Engineer: The target is DNA damage-inducible protein I from Pseudomonadota: MRVEITVAKTQTLPPGALDALAEELTRRLNEHFPDDEAHVSVRYASANNLTVMGKGKEAREQVSHILQETWESADDWFPQ

The starting binder is a nanobody: DVQLVESGGGLVQAGGSLRLSCAASGFTSNNNPMYWGRQAPGKGREWVSGIRYDGSVTAYASSVKGRFTISRDNAKNTLYLQMNNLKPEDTALYYCARPGKLDMDDPDSRVIHWGQGTQVTVSS

The two are predicted to dock like this:
Amino acid sequence: MRVEITVAKTQTLPPGALDALAEELTRRLNEHFPDDEAHVSVRYASANNLTVMGKGKEAREQVSHILQETWESADDWFPQ
Amino acid sequence: DVQLVESGGGLVQAGGSLRLSCAASGFTSNNNPMYWGRQAPGKGREWVSGIRYDGSVTAYASSVKGRFTISRDNAKNTLYLQMNNLKPEDTALYYCARPGKLDMDDPDSRVIHWGQGTQVTVSS
């Protein structure tokens, strides 16, 4: 499963945040989808976007919820 | 409605000190890091300092390490930045920030909430 996330360039995040998000989201997705290794990319672009490849639409909704939960629990993984 | 309001800025001579405050309100969760950033005239915004939700871990940009101290009072929902030995290059609009919602299906999603800022001016 490949997951590509872009964050709008207008939203300045702390140093290392994109890499830390990619690592933590990879860990959580591997737990949720144990039969399909996750490859997560997070980068800046012109807009926020989530693309999930190698799974159906229902997986994208699940990934979106996991992403939101990950971000809202940022103290568990965010660079310090 | 979510709000971050900075205060405590002002004009100070080089070598002086200021303490900034940031009052947070309207957030549904306080188990989140908080940050200070700043923007000097004609420059991009830079990250200054961060603190874990419980205060157990702090981090600083190299340009301010040893001079600035971040802290928080969760009972008051307030973030602080103690700035000592101020230099003219510290002149900037100082912002507090915290993570918001990261919802990629919502075009209005704000992944980081920033305050309006408080001006710090350090005279030489």
């Amino acid at each position: 499963m490949r997951v590509e996330i872009t964050v709008a360039k207008t939203q300045t995040l702390p140093p290392g945040a994109l890499d830390a998000l990619a690592e933590e989201l990879t860990r959580r997705l591997n737990e949720h989808f144990p039969d399909d290794e996750a490859h997560v990319s997070v980068r800046y672009a012109s807009a926020n976007n989530l693309t999930v490849m190698g799974k159906g639409k229902e997986a994208r909704e699940q990934v979106s919820h996991i992403l939101q939960e990950t971000w809202e629990s940022a103290d568990d993984w965010f660079p310090q | 409605d979510v709000q971050l309001v900075e205060s405590g800025g002002g004009l100070v001579q080089a070598g002086g000190s200021l303490r900034l405050s940031c009052a947070a309100s309207g957030f549904t969760s306080n188990n989140n890091p908080m940050y200070w950033g700043r923007q000097a005239p004609g420059k991009g915004r830079e990250w200054v300092s961060g603190i874990r939700y419980d205060g157990s871990v702090t981090a600083y940009a190299s340009s301010v390490k040893g001079r600035f101290t971040i802290s928080r009072d969760n009972a008051k929902n307030t973030l602080y930045l103690q700035m000592n030995n101020l230099k003219p290059e510290d002149t900037a609009l100082y912002y507090c920030a915290r993570p918001g919602k990261l919802d990629m299906d919502d075009p209005d999603s704000r992944v980081i909430h920033w305050g309006q800022g408080t001006q710090v001016t350090v005279s030489s």

Where do they meet?

Analyst: Every structure and effect here comes from prediction, with no binding measurements behind it. Numbering is sequential, not an antibody scheme. In the binder's CDR3 loop, Pro99, Leu102 and Val111 gather around target Trp71, Met104 lies against target Leu50 and Leu67, and Asp105 forms a salt bridge with target Arg60. CDR1 and CDR2 reach target Asp75, Phe78 and Gln80, while framework Trp47 covers the target loop from Thr12 to Pro15.

Engineer: The first round makes Y53H and V111F in the binder. Tyr53 rests on target Asp75, and Val111 on target Gln11 and Trp71. What happens?

Analyst: The pair is predicted to be very helpful and becomes the running best. His53 adds a hydrogen bond to target Asp75. Phe111 keeps valine's backbone hydrogen bonds and contacts target Val7, Asn48 and Trp71. The ring may fill a largely hydrophobic space better, though either edit could be responsible.

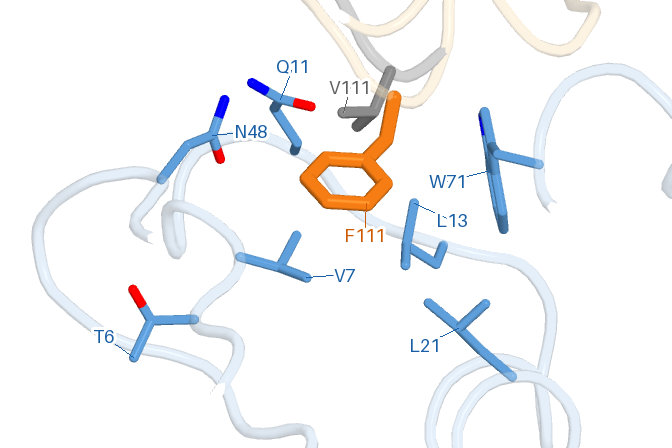
V111F, with the old side chain gray, the new one orange, and target residues including Val7, Asn48 and Trp71 blue. In every panel, a dashed line is a polar contact in that particular model; the discussion ignores those that don't recur across predictions.

Engineer: What about F111Y, adding a hydroxyl to that ring beside target Val7 and Trp71?

Analyst: It is predicted to be harmless, with no real gain, so Phe111 stays. Tyrosine keeps the same contacts and also reaches target Leu13, suggesting that either aromatic ring fits.

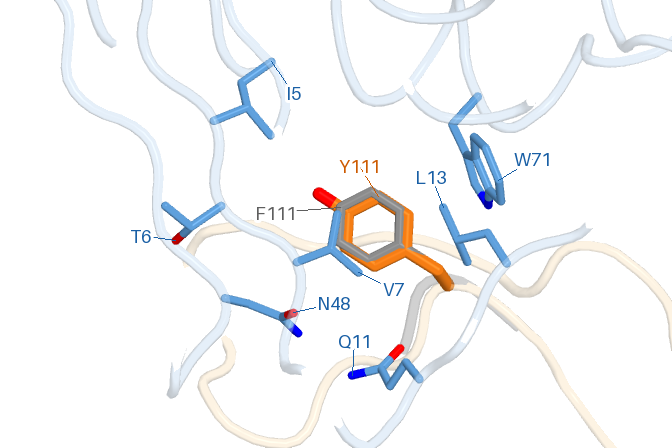
F111Y beside target Val7, Leu13 and Trp71.

Engineer: Next come N32S, P33L and S109G. Asn32 grazes target Asp75, Pro33 sits against target Ala74 and Asp75, and Ser109 has a backbone hydrogen bond to target Asn48.

Analyst: Together they are predicted to be harmless, and the running best stands. Leu33 gains a backbone hydrogen bond to target Asp75 and leans on target Gln80, while Ser32 stays peripheral. Gly109 retains serine's bond, which needs no side chain. Contacts seem to be exchanged without net benefit.

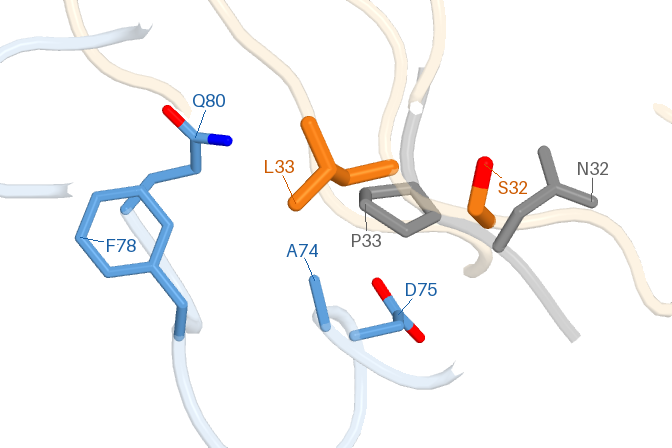
P33L and N32S near target Ala74, Asp75 and Gln80.

Engineer: How do N31V, Y35V and F111L fare? Asn31 skims target Glu72, Ser73 and Asp75, Tyr35 lies against target Pro14 and Phe78, and Phe111 against target Val7, Asn48 and Trp71.

Analyst: This set is predicted to be very harmful and is dropped. The binder can no longer be placed reliably, so there are no new contacts to read. Shrinking two aromatic side chains plausibly removes important packing, but the round cannot divide the blame.

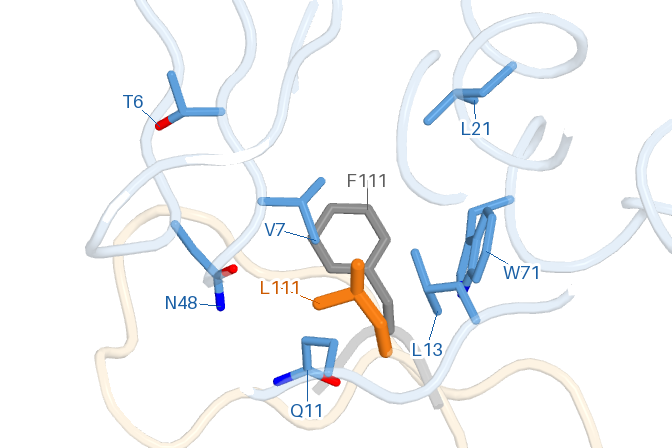
F111L among target Val7, Leu13 and Trp71.

Engineer: And F111L alone, replacing that same ring?

Analyst: It is predicted to be harmful, though less so, and Phe111 remains. Leucine keeps the backbone bonds and touches target Val7, Gln11 and Trp71, but misses target Asn48. Hydrophobicity alone apparently cannot replace a broad, flat ring. The milder loss also implies that N31V, Y35V or both added to the previous damage.

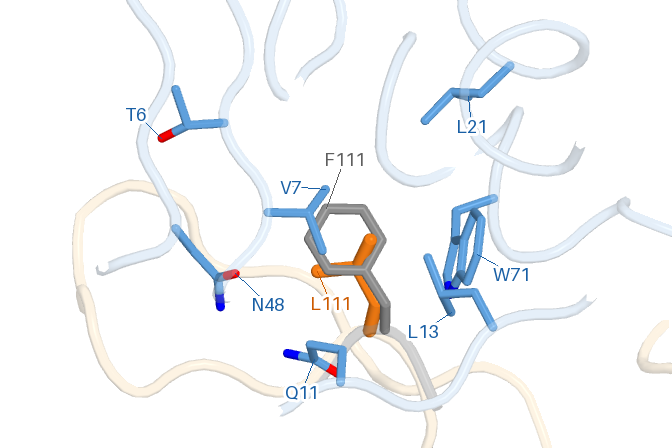
F111L with target Val7, Gln11, Asn48 and Trp71.

Engineer: What does S109G do by itself, given serine's backbone bond to target Asn48?

Analyst: The edit is predicted to be harmless and is not kept. Here Gly109 only brushes target Asn48, and small gains and losses appear elsewhere. The serine side chain looks dispensable.

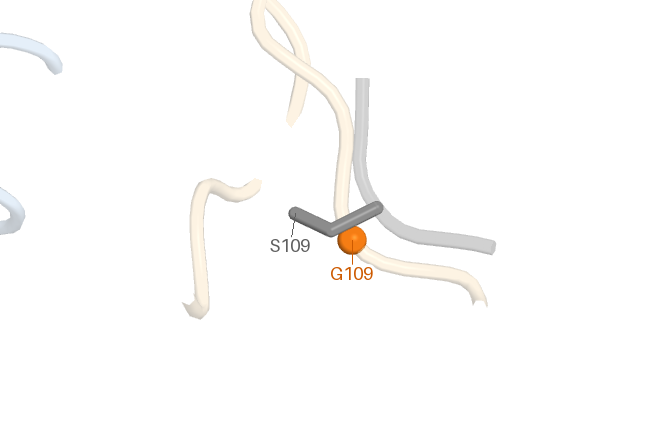
S109G, with no target residue near enough to draw.

Engineer: Now take N32R, V57Q and F111D. Asn32 and Val57 lightly touch target Asp75 and Gln80 respectively, while Phe111 sits against target Val7, Asn48 and Trp71.

Analyst: The combination is predicted to be very harmful and is discarded. No dependable arrangement of the complex emerges. Burying a charged aspartate among hydrophobic groups is a likely cost, although the other edits may contribute.

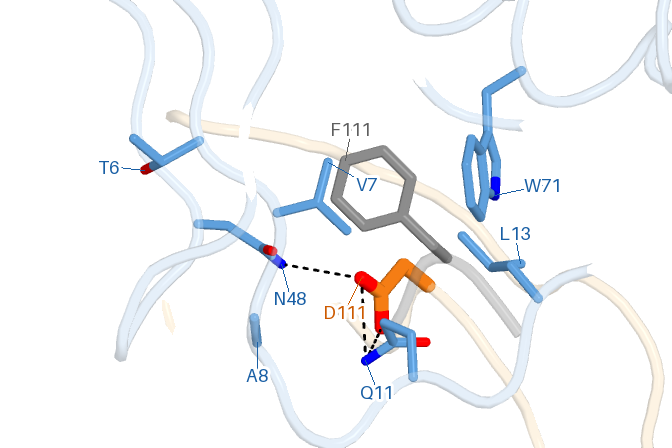
F111D near target Val7, Leu13 and Trp71.

Engineer: R52K keeps a positive charge where Arg52 hardly reaches target Asp75 and Gln80. Does it matter?

Analyst: The swap is predicted to be harmless, leaving the running best unchanged. Lys52 settles more closely against both residues, but that extra contact brings no evident advantage.

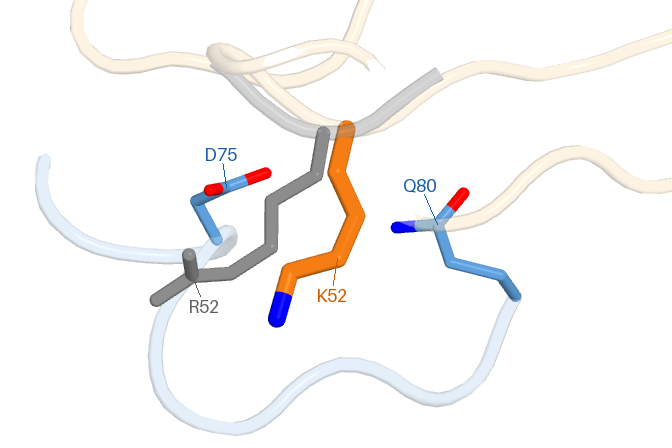
R52K beside target Asp75 and Gln80.

Engineer: Then there are N31D, Y35N and K101N. Asn31 is at the fringe near target Asp75, Tyr35 contacts target Pro14 and Phe78, and Lys101 skims target Gln68 and Glu72.

Analyst: These are predicted to be very harmful, and none is kept. The binder's placement becomes uncertain. Both rounds replacing Tyr35 fare badly, hinting that its ring matters, though neither isolates it. Making the binder more negative near target Glu72 and Asp75 could also hurt.

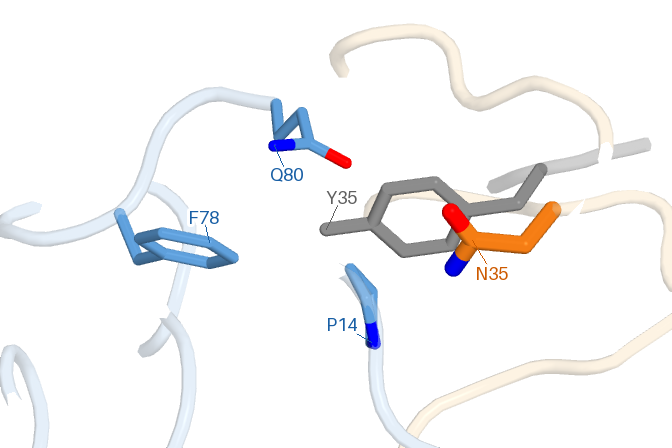
Y35N near target Pro14, Phe78 and Gln80.

Engineer: G100A adds a methyl group where Gly100 just brushes target Trp71 and Glu72. What follows?

Analyst: It is predicted to be helpful and joins the running best. Ala100 makes equally little contact, although neighboring binder Lys101 now rests on target Glu72. Alanine may steady CDR3 by restricting its backbone; its own contacts do not explain the gain.

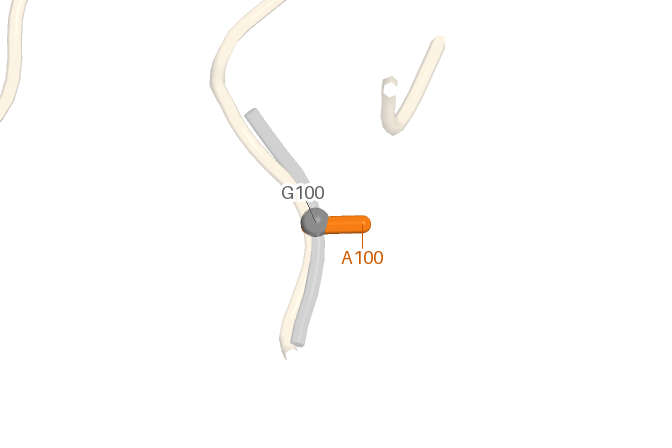
G100A, with no target residue close enough to show.

Engineer: What about P33L, R52K and S56T together? Pro33 meets target Ala74 and Asp75, Arg52 now touches target Pro79, and Ser56 has no consistent partner.

Analyst: The trio is predicted to be helpful and is carried forward. Leu33 and Lys52 both contact target Phe78, Lys52 also hydrogen bonds to its backbone, and Thr56 reaches target Gln80. Binder His53 keeps only its backbone bond to target Asp75. Earlier rounds containing P33L or R52K show no gain, so the benefit may come from Thr56, the combination or the Ala100 background.

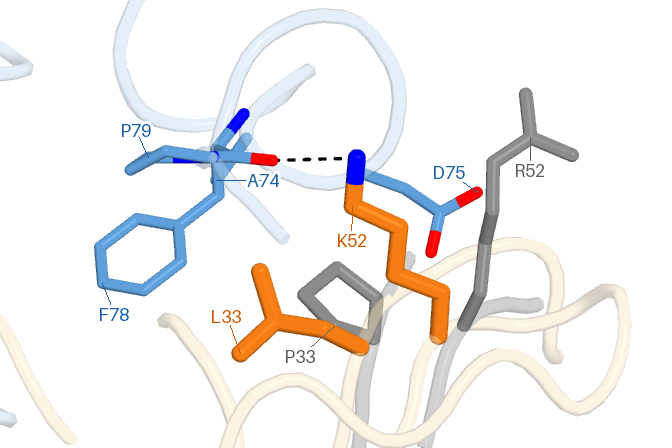
P33L and R52K with target Ala74, Asp75, Phe78 and Pro79.

Engineer: Arg110 has only a glancing contact with target Gln11. How does R110N do?

Analyst: It is predicted to be harmless, and Arg110 stays. Asn110 hydrogen bonds to target Gln11, but such a bond may merely replace one with water.

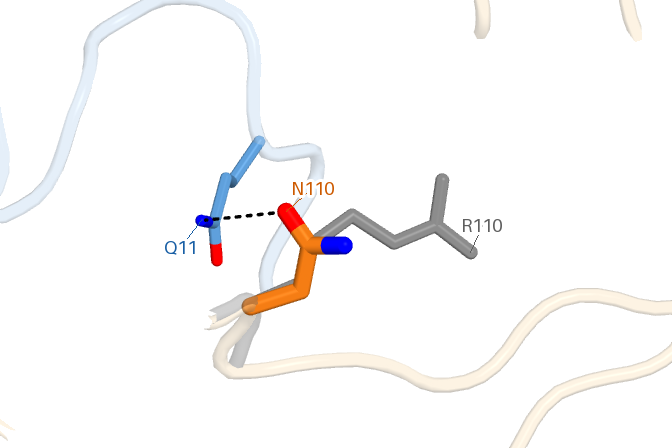
R110N next to target Gln11.

Engineer: Consider H53F, T58R and F111V. His53 has its backbone bond to target Asp75, Thr58 skirts target Phe78 through Gln80, and Phe111 contacts target Val7, Gln11, Asn48 and Trp71.

Analyst: That round is predicted to be very harmful, so the running best holds. Phe53 keeps the backbone bond and Arg58 hydrogen bonds to the backbone of target Asp75 and Phe78, while binder Lys52 loses its bond there. Val111 falls short of target Asn48. Losing the ring is a plausible cause, consistent with F111L, but it is not isolated here.

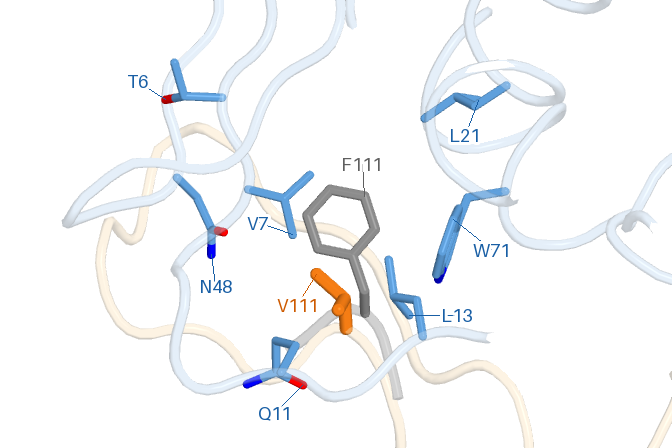
F111V among target Val7, Gln11, Asn48 and Trp71.

Engineer: Next are N31K, N32S and I112F. Asn31 grazes target Asp75, Asn32 now hydrogen bonds to the backbone of target Glu72 and Asp75, and Ile112 lies against target Leu13 and Trp71.

Analyst: These edits are predicted to be helpful and enter the running best. Phe112 keeps isoleucine's partners and adds target Pro14. Lys31 and Ser32 scarcely contact target Asp75, and the Asn32 bonds disappear. Broader hydrophobic packing, or positive charge near an acidic patch, may outweigh that loss.

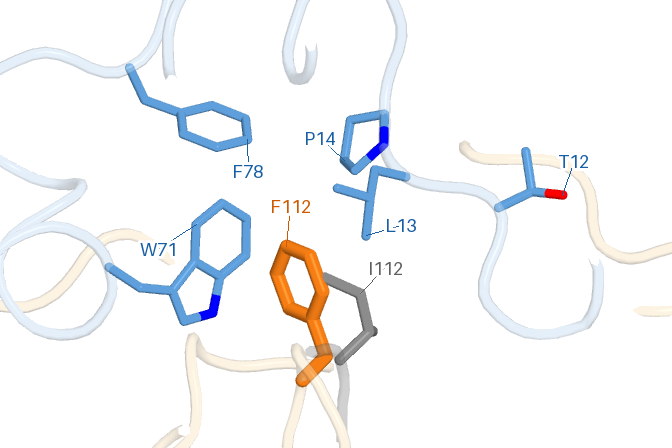
I112F beside target Leu13, Pro14 and Trp71.

Engineer: And T58Y with A59T? Thr58 now rests on target Gln80, which Ala59 only brushes.

Analyst: The pair is predicted to be harmless and is not adopted. Tyr58 spreads across target Phe78, Pro79 and Gln80, while Thr59 stays marginal. Binder Lys52 and Thr56 lose their contacts with that stretch, perhaps cancelling the gain.

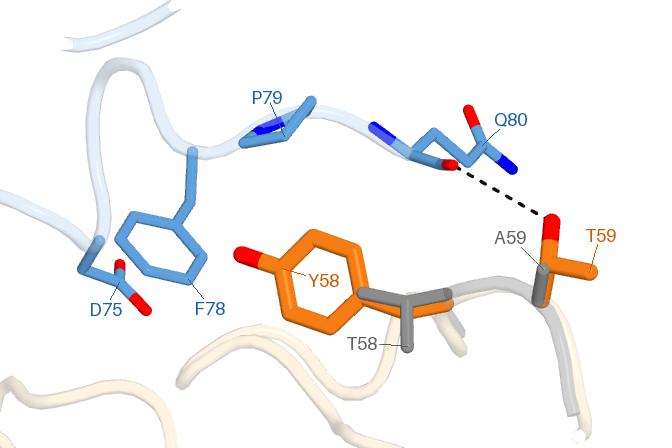
T58Y and A59T near target Phe78, Pro79 and Gln80.

Engineer: What of K101R and S109L? Lys101 lies along target Gln68 and Glu72, and Ser109 makes backbone hydrogen bonds to target Gln11 and Asn48.

Analyst: Together they are predicted to be harmful and are left out. Arg101 adds a hydrogen bond to target Gln68, while Leu109 presses against target Asn48 and loses the bond to it. Since glycine is tolerated at 109, extra bulk may disturb the loop, but arginine could also be responsible.

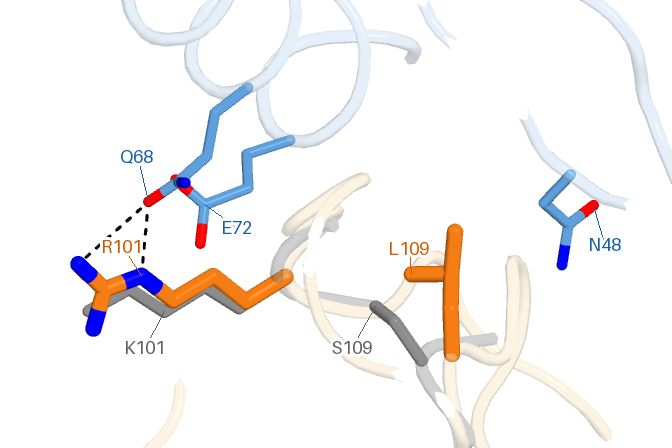
K101R and S109L with target Asn48, Gln68 and Glu72.

Engineer: Which design comes out best overall?

Analyst: The one carrying N31K, N32S, P33L, R52K, Y53H, S56T, G100A, V111F and I112F. It is predicted to be far better than the start, with a confidently modelled interface: DVQLVESGGGLVQAGGSLRLSCAASGFTSNKSLMYWGRQAPGKGREWVSGIKHDGTVTAYASSVKGRFTISRDNAKNTLYLQMNNLKPEDTALYYCARPAKLDMDDPDSRFFHWGQGTQVTVSS

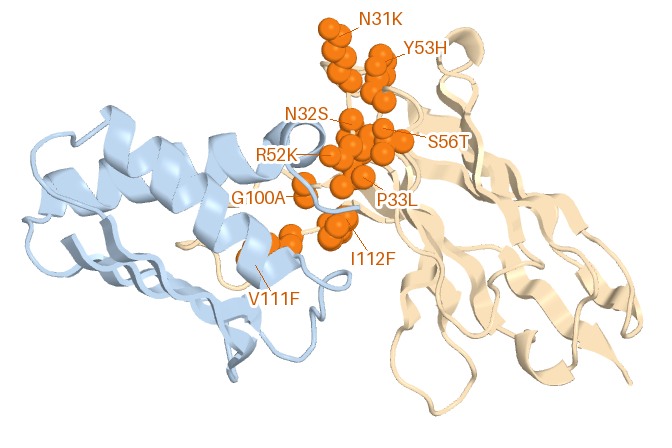
The final complex, with the target pale blue, the binder pale orange and side chains that differ from the start as orange spheres.

Engineer: So what does this target want from a binder?

Analyst: The predictions favor hydrophobic CDR3 packing around target Trp71, Val7 and Leu13. The clearest preference is phenylalanine or tyrosine at binder position 111. Binder Ala100 helps on its own, while Phe112 is supported only within a group, as are Leu33, Lys52 and Thr56 facing target Phe78 and Gln80.

The modelled interface also keeps binder Tyr35 and Trp47 against target Pro14, binder Leu102 and Met104 against target Leu67, and binder Asp105 paired with target Arg60, though of these only Tyr35 is ever edited. The predictions disfavor leucine at 111 and, less certainly, valine or aspartate there, small replacements for Tyr35, and Leu109 combined with Arg101. Extra contacts at the edge often bring no predicted gain, so preserving the aromatic packing comes first.